Target, a phospholipid transport system transporter-binding protein from Giesbergeria: MPPSVNAPGAPALALPAELTHPQAAATLARLQQAFTTHTDAVLVLDASALRQFDTSALAVLLECRRTVLGQGRSLQVQGLPAALGRMAVLYGVDGLLGLAKAESVE

Starting minibinder: NKKEKEVYEIVKNYEGAYEYGLNILKALDEEEMLKFLKTMEKNEKVPKEVKKVIKKMIKILEQ

Here is the predicted structure of the unmutated complex.
């Protein structure tokens, strides 16, 4: 079936409500496949629907980042739950996801 | 690189690595791995048995 019969993907690719260890591989595969249909230089992931997550959510985000950087693109994460953002800061990876820039005076 | 491969093998064989975020190592390069591991080594919520694994990985990356 040609993908053209569907509306373009949402302005951002949405993360699911549950992203824990059991879902990580399937979610990553789905997102990576969706990257092939998005041609923008900046890919946006919308995390506002995340309600249940663990460190696997960070792993998925970081793997997505590595994938798009390898394509010459960049990743932006929107709507990250505060608890997941704090986890990223705790692990020292918030800068990789662009979270720390929200407080900088650029 | 060889150091990243050695670290990944340790993480792959460590049951429950995801509980302490160690599963993110596969998405990081050598410099990012080292920064993350040093941060986790100092985290008081990480059990000492996990810190032993973290210290082993740091040694590999710093050799």

The site is mostly helical. The target offers a hydrophobic surface (Leu58, Ala59, Leu62, Leu90, Tyr91, Val93, Leu96), polar residues (His21, Thr55, Ser56) and charges (Glu63, Arg65, Arg66). The binder meets it mainly with helices 2 and 3. All structures and binding changes here are model predictions, with nothing measured in the lab. Mutations always refer to the binder, and each mutant is built on and compared with the running best.

## Mutant 1: Y18S, E32M, M40Y

Tyr18 lies against the target's His21 and makes a backbone hydrogen bond to Thr55. Glu32 pairs with the target's Arg65 and touches Leu96, while Met40 rests on its Tyr91. Computed binding goes down. No reliable pose emerges, so the loss cannot be traced to any one mutation.

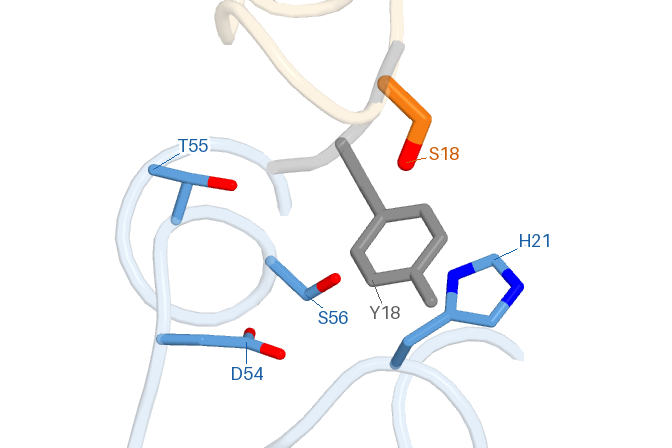
Y18S near the target's His21, Thr55 and Ser56, with the old side chain gray, the new one orange and target residues blue. These views use one predicted model apiece and draw its polar contacts as dashes; the description keeps to bonds found in a majority of the models.

## Mutant 2: G21N, N23L, A27F, N43L

Loop residues Gly21 and Asn43 only graze the target. On helix 2, Asn23 hydrogen-bonds to the target's Thr55 and Ser56, and Ala27 sits against its Leu62 and Glu63. The set is predicted to be very damaging, and the pose becomes uncertain. Leucine cannot make those side-chain hydrogen bonds, and phenylalanine may be too bulky.

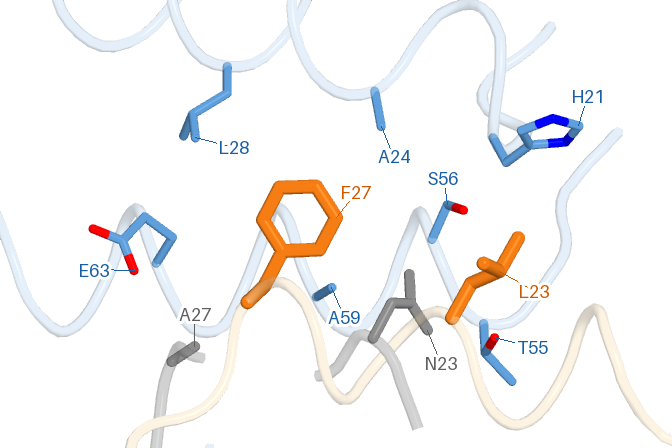
A27F and N23L with the target's Thr55, Ser56, Ala59 and Glu63.

## Mutant 3: A27V, K35P, F36D

Ala27 changes along with two helix 3 residues: Lys35, which brushes the target's Gly92, and Phe36, which lies on its Tyr91. Computed binding falls sharply, with no dependable pose. Proline could disrupt the helix, and aspartate is a poor partner for an aromatic face.

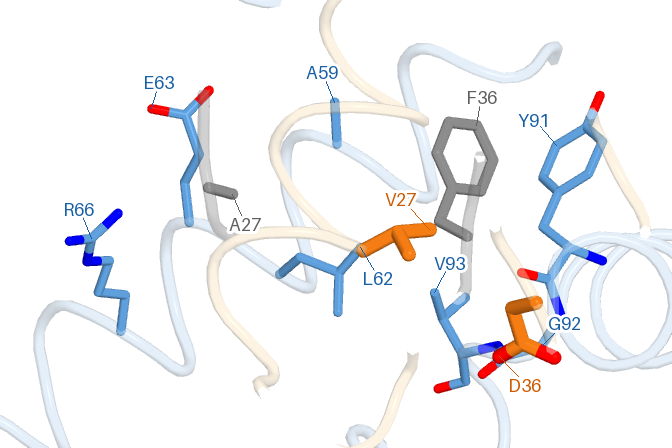
A27V and F36D, overlaid on the earlier pose, with the target's Leu62, Glu63 and Tyr91.

## Mutant 4: Y20G

Loop residue Tyr20 makes only glancing contact with the target's Thr55 and Tyr91. Removing its side chain is predicted to impair binding, and the binder can no longer be placed confidently. Such light contacts hardly explain this, so the ring may help shape the loop.

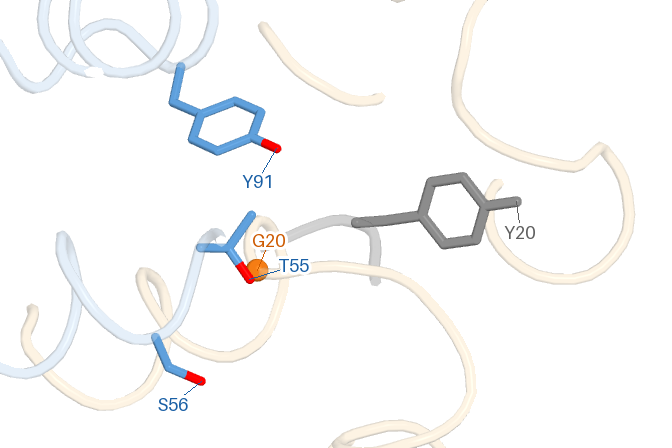
Y20G, overlaid on the earlier pose, with the target's Thr55, Ser56 and Tyr91.

## Mutant 5: A27G

Ala27 presses its methyl group against the target's Leu62 and Glu63. Deleting it is predicted to be advantageous, and this becomes the running best. Gly27 just skims Leu62, Glu63 and Arg66. Glycine usually costs helix stability, so the gain suggests that space is tight here.

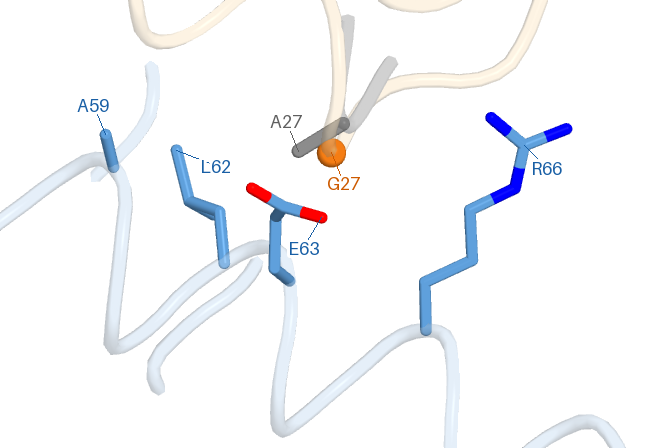
A27G facing the target's Ala59, Leu62, Glu63 and Arg66.

## Mutant 6: E4L, G27L, N43T

Glu4, on helix 1, forms a salt bridge with the target's Arg66. Gly27 lightly touches its Leu62, Glu63 and Arg66, and Asn43 its Leu90. Computed binding drops steeply, leaving no trustworthy pose. Crowding at 27 would fit the phenylalanine and valine mutants, though Glu4's charge is lost too.

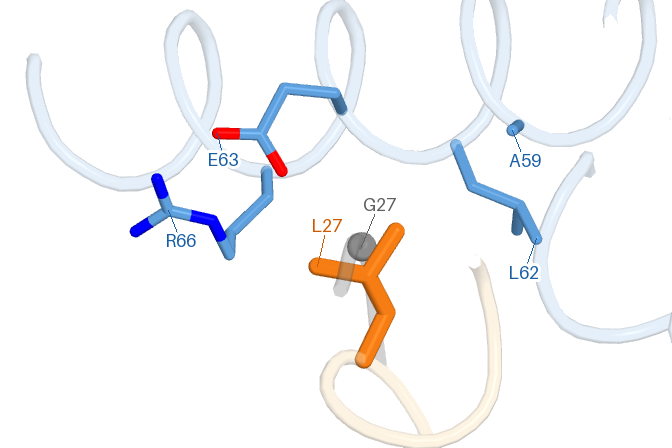
G27L facing the target's Ala59, Leu62, Glu63 and Arg66.

## Mutant 7: T39I

In the running best, Thr39 on helix 3 is in light contact with the target's Leu90 and Tyr91. Computed binding goes up, and Ile39 is carried forward. Its contacts remain light but extend to Gly92. Replacing a hydroxyl with hydrocarbon probably suits this nonpolar edge.

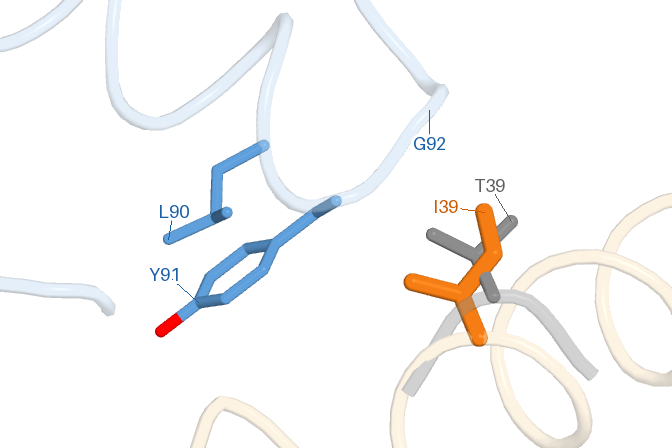
T39I beside the target's Leu90, Tyr91 and Gly92.

## Mutant 8: Y20W, N23S, E32D, F36H

Tyr20 grazes the target's Tyr91 and Phe36 rests on it, while Asn23 bonds to Thr55 and Ser56, and Glu32 pairs with Arg65. The combination is predicted to impair binding severely. Trp20 has no stable contact, Ser23 loses both hydrogen bonds, and the shorter Asp32 loses the salt bridge. New contacts, including a hydrogen bond from His36 to the target's Tyr91 backbone, apparently cannot compensate.

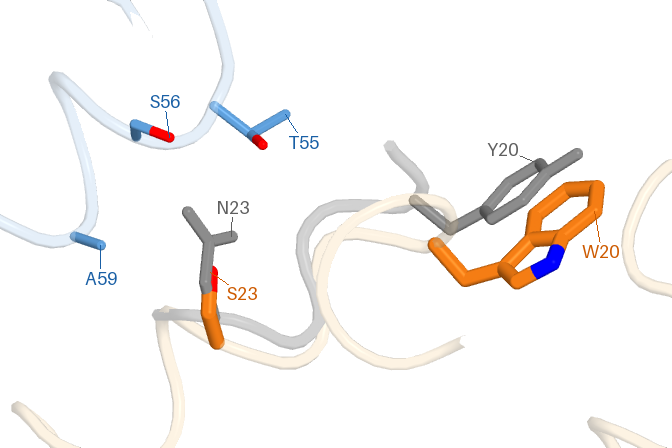
N23S and Y20W with the target's Thr55, Ser56 and Ala59.

## Mutant 9: Y18H, K26L, E41Q

Tyr18 contacts the target's His21 and Thr55, Lys26 on helix 2 forms a salt bridge with its Glu63, and Glu41 has no lasting contact. These changes are predicted to be tolerated, and the running best stays. His18 keeps both contacts, while Leu26 still leans on Glu63, suggesting that this charge pair is dispensable. The binder's Ile24 loses contact with Ala59 and Leu62.

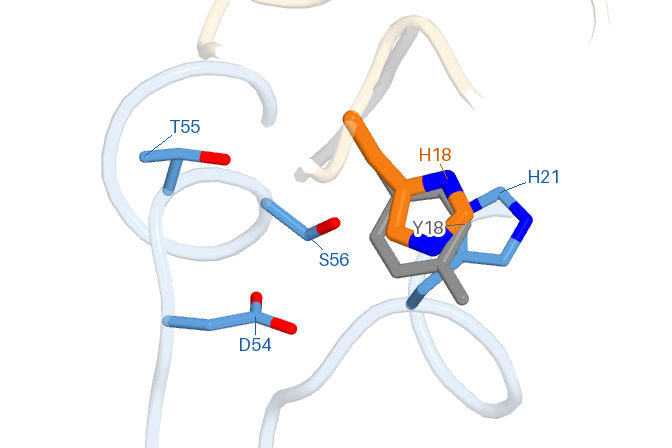
Y18H near the target's His21, Asp54, Thr55 and Ser56.

## Mutant 10: E4L, Y20W, F36R

Glu4 pairs with the target's Arg66, while Tyr20 brushes its Tyr91 and Phe36 packs there. Computed binding goes down a long way. Leu4 leaves the interface, Trp20 still only brushes Tyr91, and Arg36 makes glancing contacts. The binder's Met40 also slips off Tyr91 and its Ile24 off Leu58, so the hydrophobic center seems to loosen.

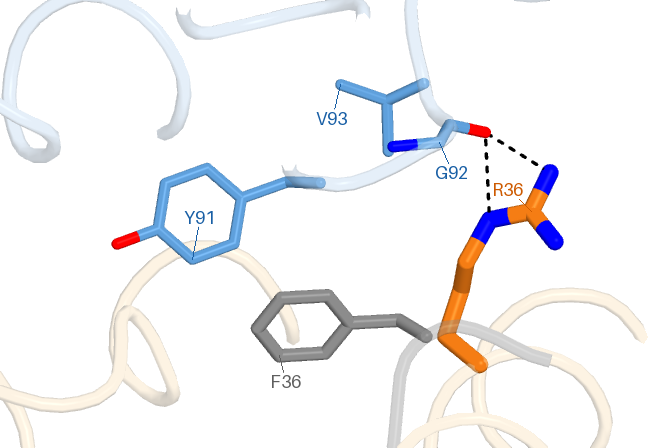
F36R beside the target's Tyr91, Gly92 and Val93.

## Mutant 11: Y18H

Tyr18, which contacts the target's His21 and Thr55, now changes alone. Computed binding is essentially unchanged, and the mutation is not kept. His18 preserves the packing and the backbone hydrogen bond, so a smaller ring appears sufficient.

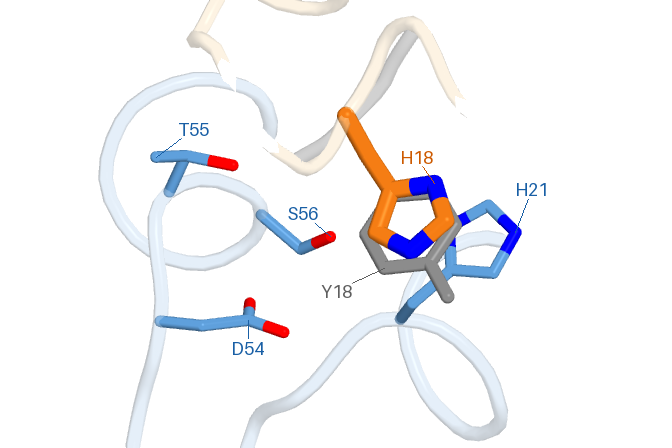
Y18H on its own, near the target's His21 and Thr55.

## Mutant 12: L28M

Leu28, in the loop after helix 2, sits on the target's Leu62 and makes a backbone hydrogen bond to Arg66. The swap is predicted to be damaging. Met28 keeps the hydrogen bond but loses the packing, suggesting that branched leucine fits better than a flexible chain.

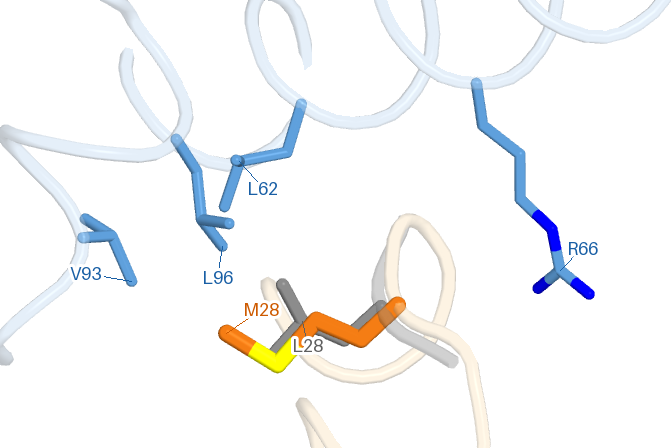
L28M among the target's Leu62, Arg66, Val93 and Leu96.

## Mutant 13: E4R, I24N, F36L, M40F

Ile24, on helix 2, nestles among the target's Leu58, Ala59, Leu62 and Tyr91. Phe36 and Met40 also touch Tyr91, and Glu4 pairs with Arg66. Computed binding plunges, and no pose is convincing. Burying polar asparagine is one plausible cause, reversing the charge at 4 another.

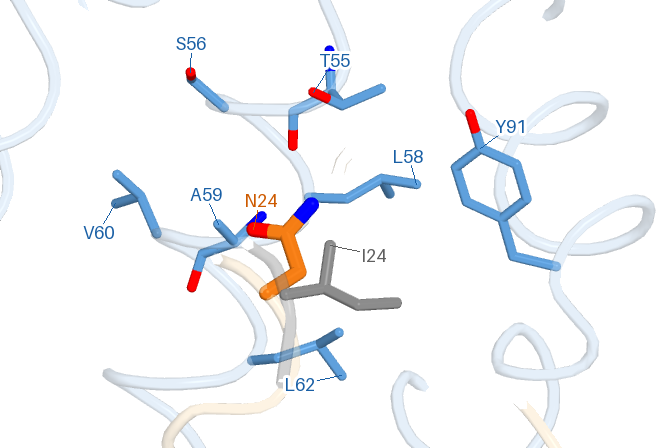
I24N, overlaid on the earlier pose, with the target's Leu58, Ala59, Leu62 and Tyr91.

## Mutant 14: Y8R, Y18H, N23H

Tyr8, on helix 1, has no persistent contact. Tyr18 touches the target's His21 and Thr55, and Asn23 bonds to its Thr55 and Ser56. The trio is predicted to improve binding and becomes the running best.

His23 keeps the Ser56 hydrogen bond and covers Thr55, Ser56 and Ala59. Arg8 lies against the target's Arg66 despite their like charges, and His18 stays on His21. The backbone bonds from 18 and 28 disappear. Since Y18H alone is neutral, the gain probably involves 23 or 8, though neither is isolated.

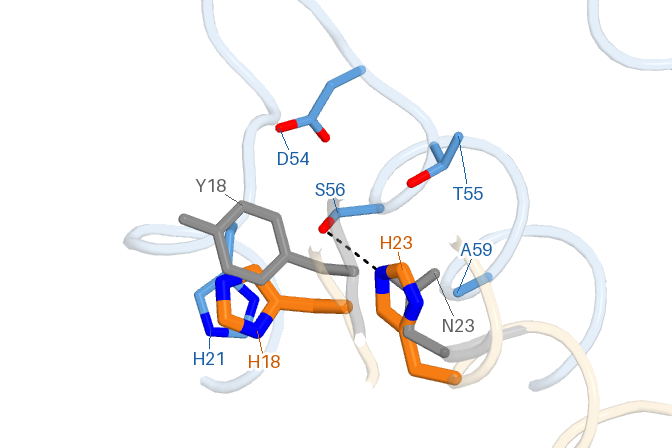
N23H and Y18H with the target's His21, Thr55, Ser56 and Ala59.

## Mutant 15: R8S, I24R, E32D, K35L

Arg8 touches the target's Arg66, and Ile24 its Leu58, Ala59 and Tyr91. Glu32 pairs with Arg65, and Lys35 now rests on Gly92. The set is predicted to be highly damaging, with an unresolved pose. Likely contributors are a charge in the hydrophobic center and a shortened acid at 32.

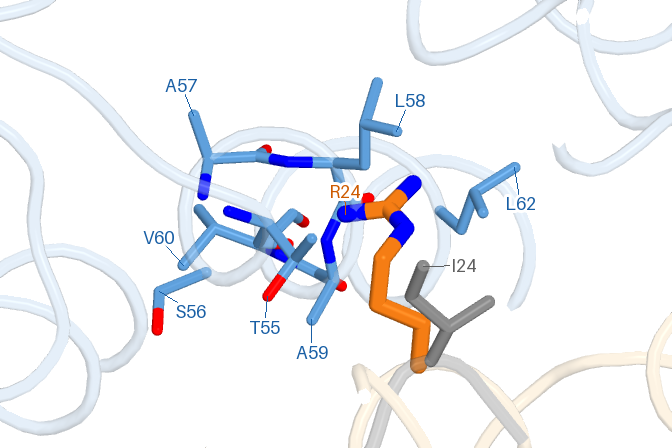
I24R, overlaid on the earlier pose, with the target's Leu58, Ala59 and Leu62.

## Mutant 16: K2R, Y14L, K26L, V46I

Only Lys26 touches the target consistently, lying against Glu63, now without a salt bridge. Computed binding goes up, and all four mutations are carried forward. Leu26 keeps that contact, the other three remain off the interface, and the binder's Lys35 leaves Gly92. The contacts do not explain the gain, which may come from the binder's own fold.

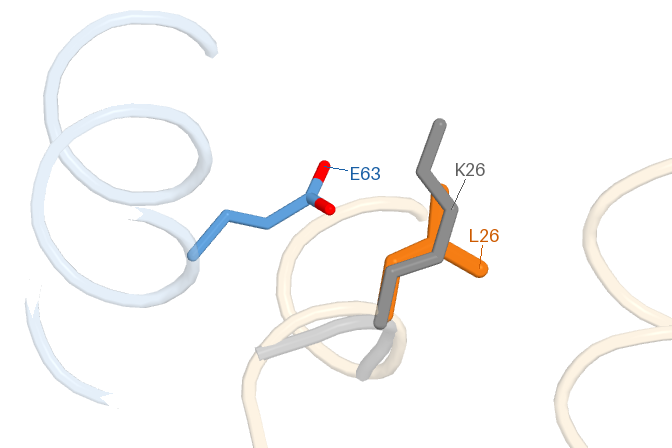
K26L against the target's Glu63.

## Mutant 17: E32L

Glu32 pairs with the target's Arg65 and touches its Leu96. This single change is predicted to impair binding greatly. Leu32 retains the Leu96 contact but cannot form the salt bridge, and the binder's Leu28 comes off Leu62. Together with the methionine and aspartate mutants, this suggests that both charge and reach matter.

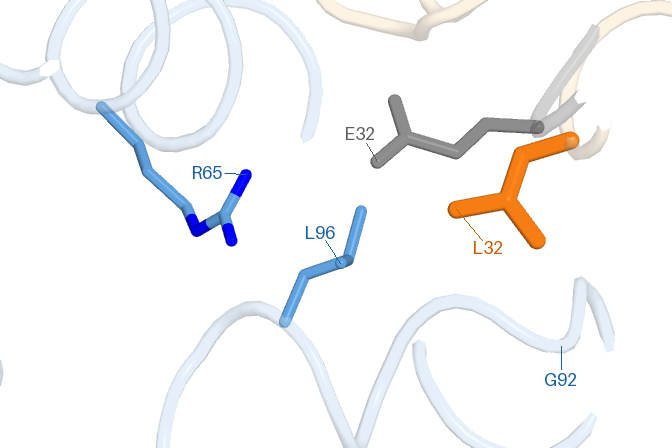
E32L beside the target's Arg65, Gly92 and Leu96.

## What the target wants

The best design overall is mutant 16, with far better predicted binding than the start and a confidently modelled interface: NRKEKEVREIVKNLEGAHEYGLHILLGLDEEEMLKFLKIMEKNEKIPKEVKKVIKKMIKILEQ

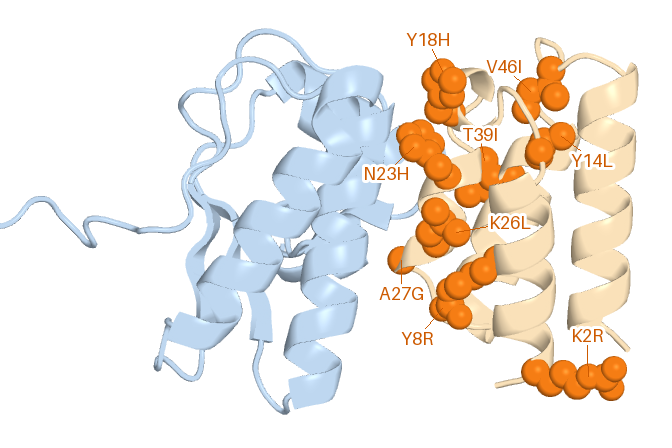
The final complex, with the target pale blue, the binder pale orange and side chains that differ from the start as orange spheres.

The predictions favor a hydrophobic center, with the binder's Ile24 on the target's Leu58, Ala59 and Tyr91, Leu28 on Leu62, and Phe36 and Met40 on Tyr91. Around it, they favor Glu32 reaching the target's Arg65, a ring at 18 against His21, and a side chain at 23 that hydrogen-bonds to Ser56.

Single mutations support glycine at 27, isoleucine at 39, and keeping Tyr20, Leu28 and Glu32. The salt bridge to the target's Glu63 appears optional. The predictions argue against bulk at 27 and polar or charged residues at 24 and 36, although that evidence comes from combined mutations.